The target is a TetR/AcrR family transcriptional regulator from Actinomycetes: MGVMMGGRRGDTREQIRRVALELFAEQGYEKTSLREIAERLGVTKAALYYHFKTKEDIIASLFEEVGERMDELVTWAKSQPMTREHRIEVLERYAEMMRGPAGDLMRFMSQNQQEVRDLKPGEDARARFRSLARVLADDRDPVVDQLRARLSIMSLHMSVFLTNDMDISDDQRHEAALEIAMELIDGSRSRAPGRRPAN

The starting binder is a 120-residue nanobody: QVQLVESGGALVQPGGSLRLSCAASGRTSSIFSMRWYRQAPGKEREWVAYISWSVDKSLYEDSVKGRFTISRDDARNTVYLQMNSLKPEDTAVYYCAAKASRDYTLKRYWGQGTQVTVSS

In silico complex, binder last:
Amino acid sequence: MGVMMGGRRGDTREQIRRVALELFAEQGYEKTSLREIAERLGVTKAALYYHFKTKEDIIASLFEEVGERMDELVTWAKSQPMTREHRIEVLERYAEMMRGPAGDLMRFMSQNQQEVRDLKPGEDARARFRSLARVLADDRDPVVDQLRARLSIMSLHMSVFLTNDMDISDDQRHEAALEIAMELIDGSRSRAPGRRPAN
Amino acid sequence: QVQLVESGGALVQPGGSLRLSCAASGRTSSIFSMRWYRQAPGKEREWVAYISWSVDKSLYEDSVKGRFTISRDDARNTVYLQMNSLKPEDTAVYYCAAKASRDYTLKRYWGQGTQVTVSS
């Protein structure tokens, strides 16, 4: 019998999560077992259990990681003046985040809407979205700018849902979504000096 | 992991033109976007221009729009800033900055700066 072929320590948890999301997308969340995930990854079920006890724990871990990255992004975004350049940088960082585990999680949510709709992690994710949007344009800004901010952010993560019937690569989708987001956020603010009118 | 070297700064007369270069080296395939900033004596560093590596998008600060043009040469991993109709107010040290991806997080890298002086 061969010895277990596992990955590196930190890499193993990340690999488990990635393989789990692949299997959830291929055959559905309910039909996927921890054993199948271990088999696909090439590790024993015991090695997988060292990291995750249930597939719900795998998903919770993804929500937690993405939530932490979102909290860091919101905190950083609030720490600097909201100039035109800063708004673009916020979108760039969010777009890059969507290329990784956060984007994988958004795909999972689109495929398993009933299972996640009323879960606490889903509520927390919506609250974080609103927090990021309000950093870009808050209640004192014109409604059109508030909407531009929300649509800009949504274009970066909703593109997974909107293009699942299109024959395009992940790179094509991400590039198109970023172009749209930048056009939206820069529209009404592209001619302003980057500060609010004041007396 | 990304190194940036600016060049092309000089003394020019008002109304003149100048082209700055920013050569990138190291892990250049991870570059997401490039920016030019400038800092005049006694003032805060300010953004001047932006160019995306992933989309066909360039943006400009309002005071330079129409006079400055940012461009890129992918083969040479170099970004240029063409500055026309220069004014004394454009006098500053110009810095390029790269945003490069690592572990799905953008990191910022700075060049050393190049001096532009607009004076008669």

The site is mostly helical and acidic. The target's E85, E89, E92 and E96 lie near hydrophobic I88, L178 and M182, with R69 and a turn at R99, G100 and P101 facing the nanobody's CDR3 loop. Numbering is sequential along each chain, with no antibody scheme. All structures and binding effects here are model predictions, so experiments might show otherwise. Each round alters the reference, the best design so far, which is initially the starting binder.

What does T105V+R108H do to the starting binder?

Predicted affinity decreases, so the pair is dropped. Valine lacks the hydroxyl with which T105 hydrogen-bonds to target R69, and histidine, shorter than arginine and mostly neutral, loses the salt bridge to target E89. Either loss could be responsible.

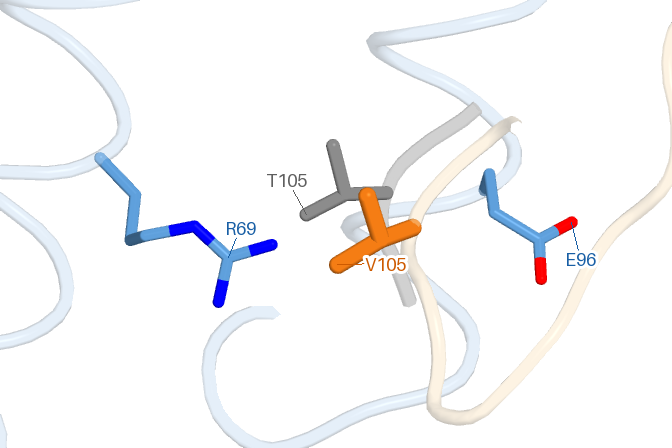
T105V is shown near target R69 and E96, with the old side chain gray, the new one orange and target residues blue. These views use one predicted model apiece and draw its polar contacts as dashes; only those that persist from model to model count as bonds in the text.

How does Y50S+S54G fare?

It is a far poorer predicted binder and is set aside. In the reference, binder Y50 lies against target I88, E92 and M182 and hydrogen-bonds to E92, while binder S54 only grazes the site. The variant cannot be placed reliably, so the missing ring is only a plausible cause.

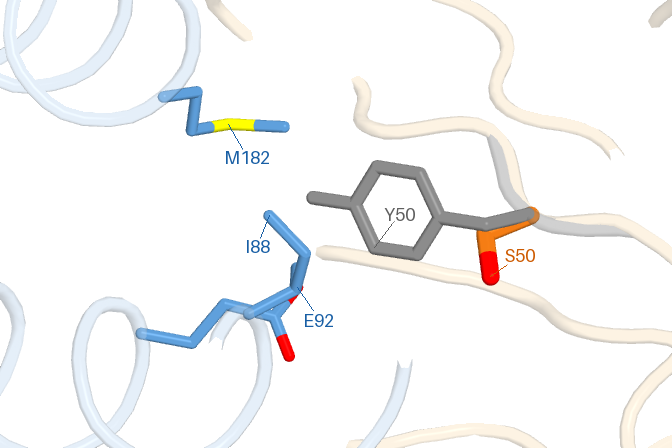
Y50S is overlaid on the earlier design's pose, with target I88, E92 and M182.

What comes of S33N+Y50F?

Predicted binding is greatly reduced, and the reference stands. Binder S33 and Y50 both hydrogen-bond to target E92. Phenylalanine lacks the hydroxyl and asparagine is bulkier than serine, which may disturb that arrangement, though no dependable structure shows it.

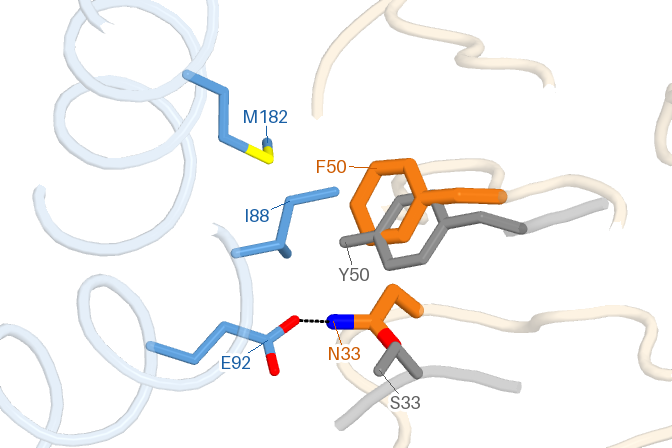
Y50F and S33N appear with target I88, E92 and M182.

And S101T+Y104F, in CDR3?

Predicted affinity decreases sharply, so neither is kept. Binder S101 hydrogen-bonds to target E96, and Y104 rests on the target's turn while its backbone bonds to R69. The variant's position is uncertain; the added methyl, the missing hydroxyl or both may be at fault.

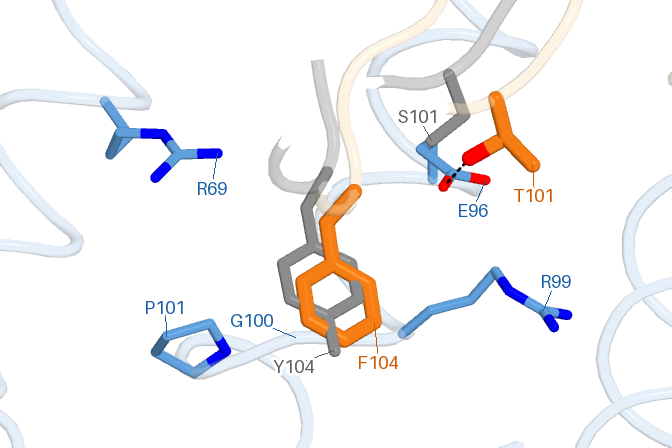
Y104F and S101T are shown with target R69, E96, R99, G100 and P101.

What happens with S54K+K57L?

This is a far better predicted binder and becomes the reference. Where serine only brushes target E175 and L178, lysine reaches far enough to lie against L178. Leucine keeps position 57 on target M182 without a charge. Better hydrophobic packing probably outweighs the loss of contact between binder Y50 and M182 and of the bond from binder T105 to target R69.

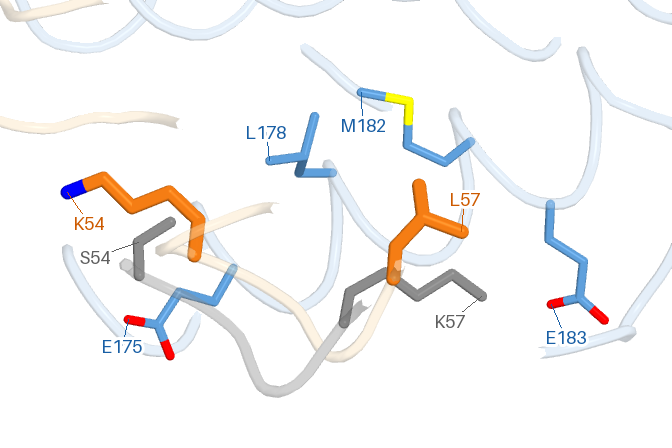
K57L and S54K appear with target E175, L178, M182 and E183.

How does F32P+Y104F compare with this reference?

Predicted binding is much reduced, and the variant is discarded. Binder F32 sits against target E92 and L178, whereas proline scarcely reaches L178. F104 has no lasting hold on the target's turn, and the nanobody shifts, breaking the bond from its Y37 to target E85. Two aromatic supports seem to give way together.

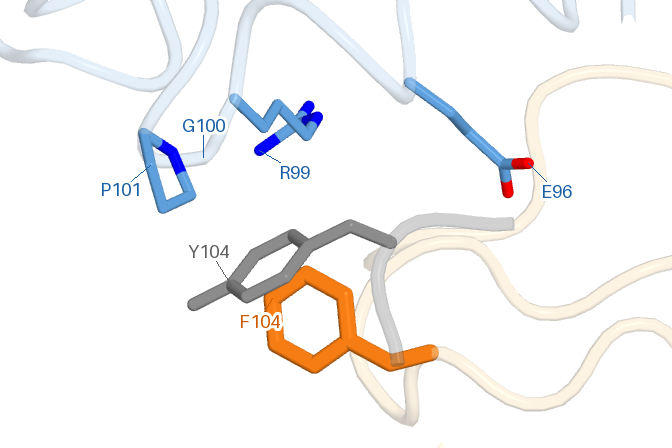
Y104F is shown with target E96, R99, G100 and P101.

What is the effect of S101A+Y104N?

Predicted affinity decreases steeply, leaving the reference in place. Alanine cannot make serine's hydrogen bond to target E96, and asparagine offers the turn much less surface than tyrosine. Both are likely costs, but the variant has no trustworthy placement to inspect.

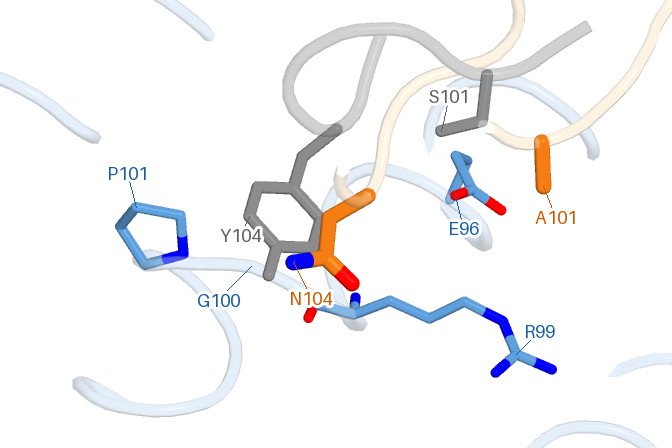
Y104N and S101A appear with target E96, R99, G100 and P101.

Where does S33N+K99R lead?

It gives a far poorer predicted binder and is dropped. Binder N33 still hydrogen-bonds to target E92, and the arginine, like the lysine, forms a salt bridge with target E89 near positively charged R93. These contacts do not explain the result. The nanobody does move, however, taking its F32 off target L178 and its L59 off target I88.

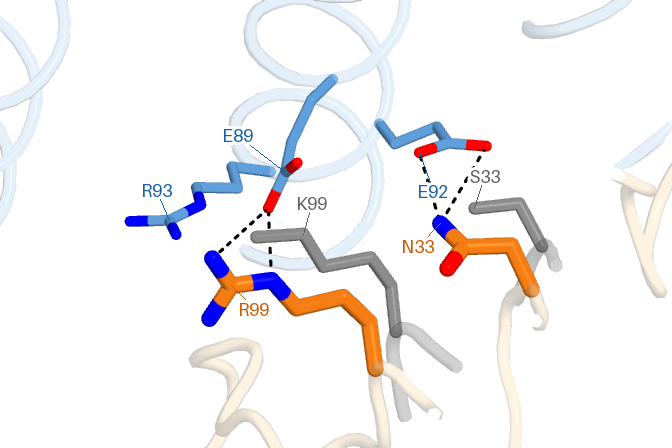
K99R and S33N are shown with target E89, E92 and R93.

What about F32G+Y104H?

Predicted binding is greatly reduced, so the reference stays. Glycine has no side chain to cover target E92 and L178, and histidine does not settle on the turn. The nanobody shifts, and its K54 and V55 also leave L178. The original rings may help fix its orientation.

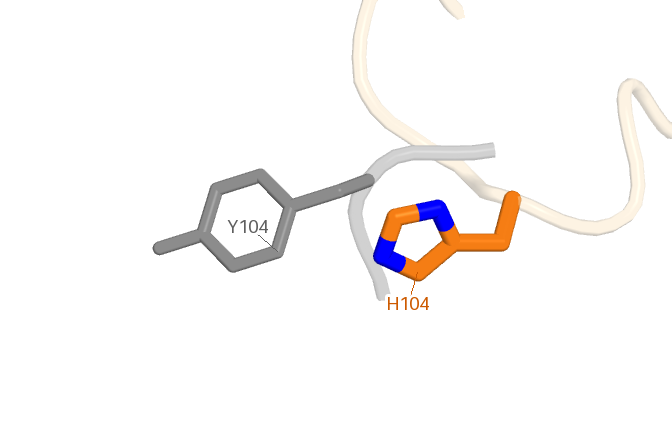
Y104H is shown with the old binder overlaid on the new pose.

What does V55I+D56L do in CDR2?

Predicted affinity increases, and both substitutions join the reference. Isoleucine keeps valine's contacts with target L178 and E179 and extends to E175. Binder D56 only skims target R191 and R195, and leucine there finds no steady partner. The gain may come from fuller packing, from removing a negative charge near an acidic surface, or from both.

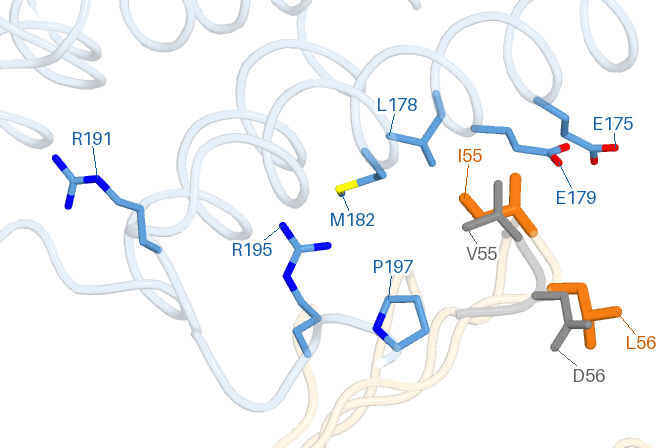
V55I and D56L appear with target residues including E175, L178, E179, R191 and R195.

How does F32I+K99R turn out?

Predicted binding is essentially unchanged, and the pair is not adopted. Isoleucine makes only glancing contact where binder F32 covers target E92, E96 and L178. Arginine keeps the salt bridge to target E89 and adds one to E85, perhaps offsetting the lost packing.

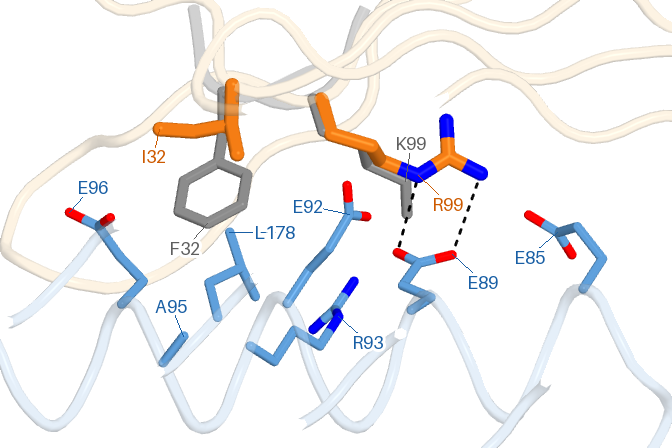
K99R and F32I are shown with target residues including E85, E89, E92, E96 and L178.

What follows from S33H+Y104Q?

The variant is a much poorer predicted binder and is set aside. Histidine may be too large for the spot where binder S33 bonds to target E92, and glutamine has no flat ring to lay on the turn. No reliable complex emerges to test either idea.

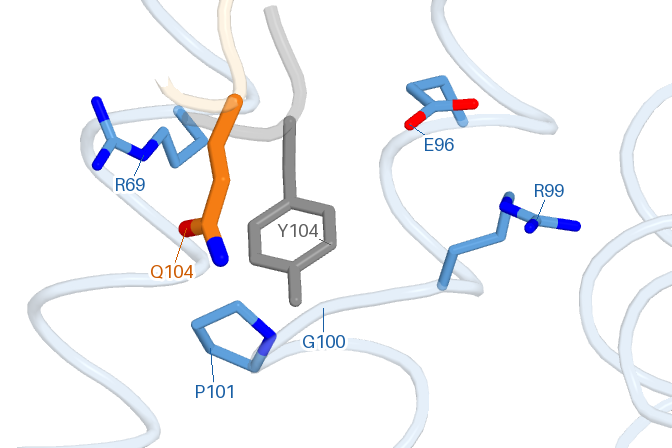
Y104Q appears with target R69, E96, R99, G100 and P101.

And L57W+Y104A?

Predicted affinity decreases greatly, and the reference holds. Tryptophan keeps leucine's contact with target M182 and adds I88, but alanine hardly reaches the turn, and binder D103 loses its backbone bond to target R69. A loosened CDR3 looks the likelier cause, although the two substitutions are not tested apart.

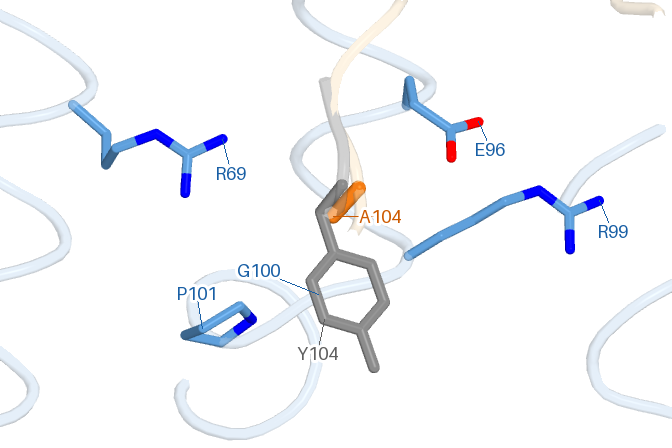
Y104A is shown with target R69, E96, R99, G100 and P101.

What does L59D+L106R bring?

Predicted binding is severely reduced, so neither is retained. Binder L59 rests on target R84 and I88, and binder L106 lies along target E92, R93 and E96. The variant's placement is unresolved, but charged groups plausibly fit badly where leucines cover the carbon portions of these side chains.

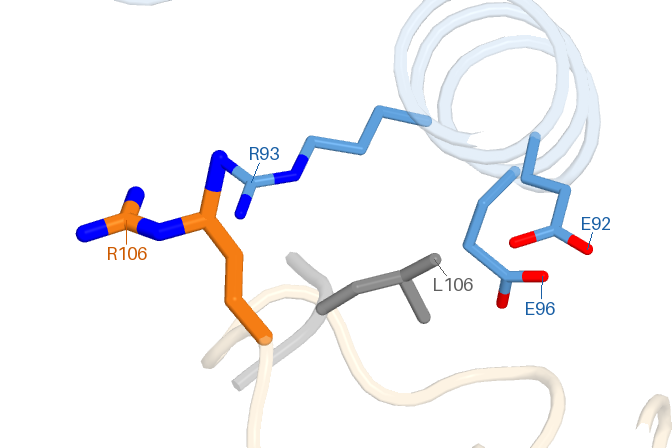
L106R appears with target E92, R93 and E96.

How does the reference respond to L57M+K99L?

Predicted binding is improved, making this the new reference. Methionine stays on target M182. Leucine at 99 gives up the salt bridge to target E89 but still lies against that residue, and it puts no positive charge beside target R93, which gains a backbone hydrogen bond with binder L106. Relief of repulsion may help, though methionine could also contribute.

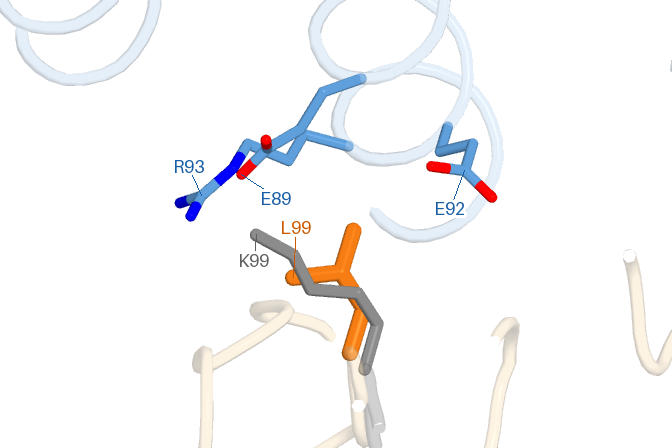
K99L is shown with target E89, E92 and R93.

What results from R35H+T105W?

Predicted affinity is about the same, and the reference is kept. Histidine loses arginine's salt bridges to target E85 and E92. Tryptophan replaces the hydrogen bond to target R69, present again in this reference, with packing across R69, E72, L73 and M97. The gains and losses may roughly cancel.

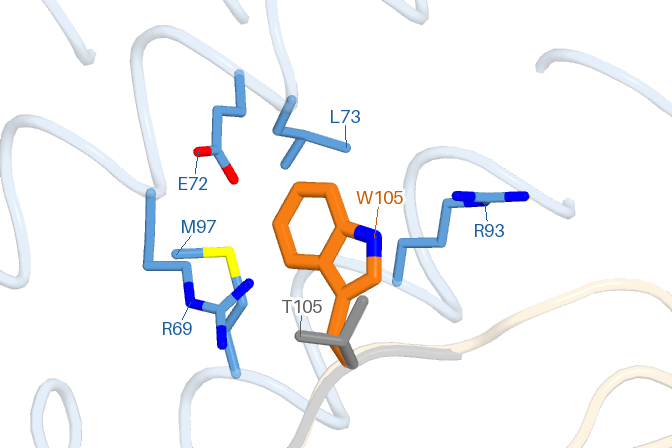
T105W appears with target R69, E72, L73, R93 and M97.

How does S33N+Y50I fare?

It leaves predicted binding roughly unchanged and is not carried forward. Asparagine preserves the hydrogen bond to target E92, while isoleucine loses tyrosine's bond and only brushes I88 and E92. A new salt bridge from binder R35 to target E89 may compensate. The contrast with S33N+Y50F could reflect the different reference, but the contacts do not settle it.

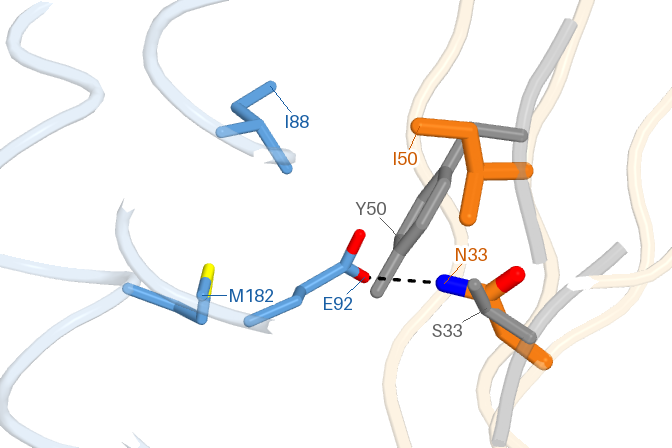
Y50I and S33N are shown with target I88, E92 and M182.

What does S33Q+Y50T do at the same positions?

Predicted affinity decreases sharply, and the pair is dropped. Glutamine bonds to target E175 instead of E92, and threonine keeps none of tyrosine's contacts. The nanobody slides toward target D171, and its F32 leaves E92, E96 and L178. Losing both hydrogen bonds to E92 may let it slip.

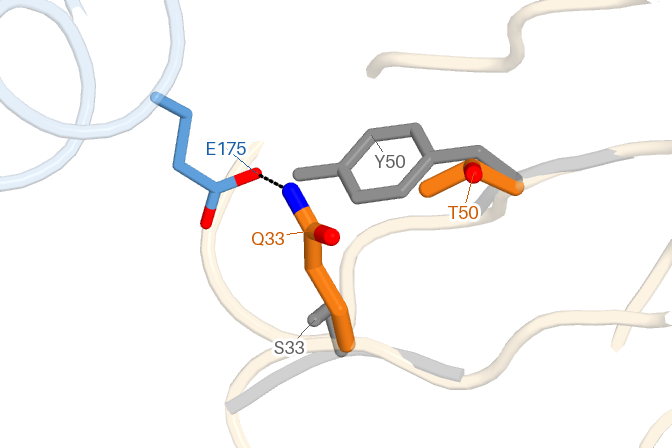
Y50T and S33Q appear with target E175, the old binder overlaid on the new pose.

Which design ranks highest overall?

It is the one carrying S54K+V55I+D56L+K57M+K99L, a far better predicted binder than the start, with a confidently modelled interface: QVQLVESGGALVQPGGSLRLSCAASGRTSSIFSMRWYRQAPGKEREWVAYISWKILMSLYEDSVKGRFTISRDDARNTVYLQMNSLKPEDTAVYYCAALASRDYTLKRYWGQGTQVTVSS

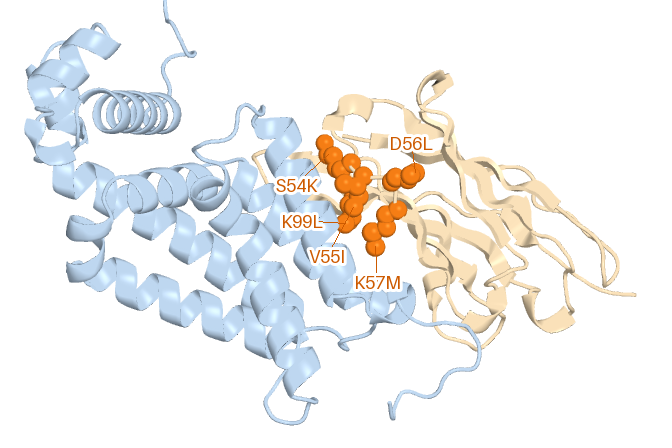
The whole final complex shows the target in pale blue, the binder in pale orange and the side chains that differ from the start as orange spheres.

What does this target want from a binder?

The predictions favor a CDR2 that covers the target's L178 and M182 with hydrocarbon or other nonpolar surface: lysine's long stem at 54, isoleucine at 55, and methionine or leucine at 57. They also favor keeping the binder's leucines at 59 and 106, and the best design has another at 99, near target R93. Since substitutions come in pairs, each residue's share is an inference.

The target's glutamates take polar partners, with binder S33 and Y50 on E92, R35 on E85 and E92, Y37 on E85, S101 on E96 and R108 on E89. Tyrosine at binder position 104 looks especially worth keeping on the target's turn, as every variant that replaces it, even with phenylalanine, is a far poorer predicted binder.

There is some latitude, since F32I, R35H and Y50I are each tolerated in one pairing. The predictions disfavor the variants with proline or glycine at binder position 32, histidine or glutamine at 33, small polar residues at 50, or charges at 59 and 106.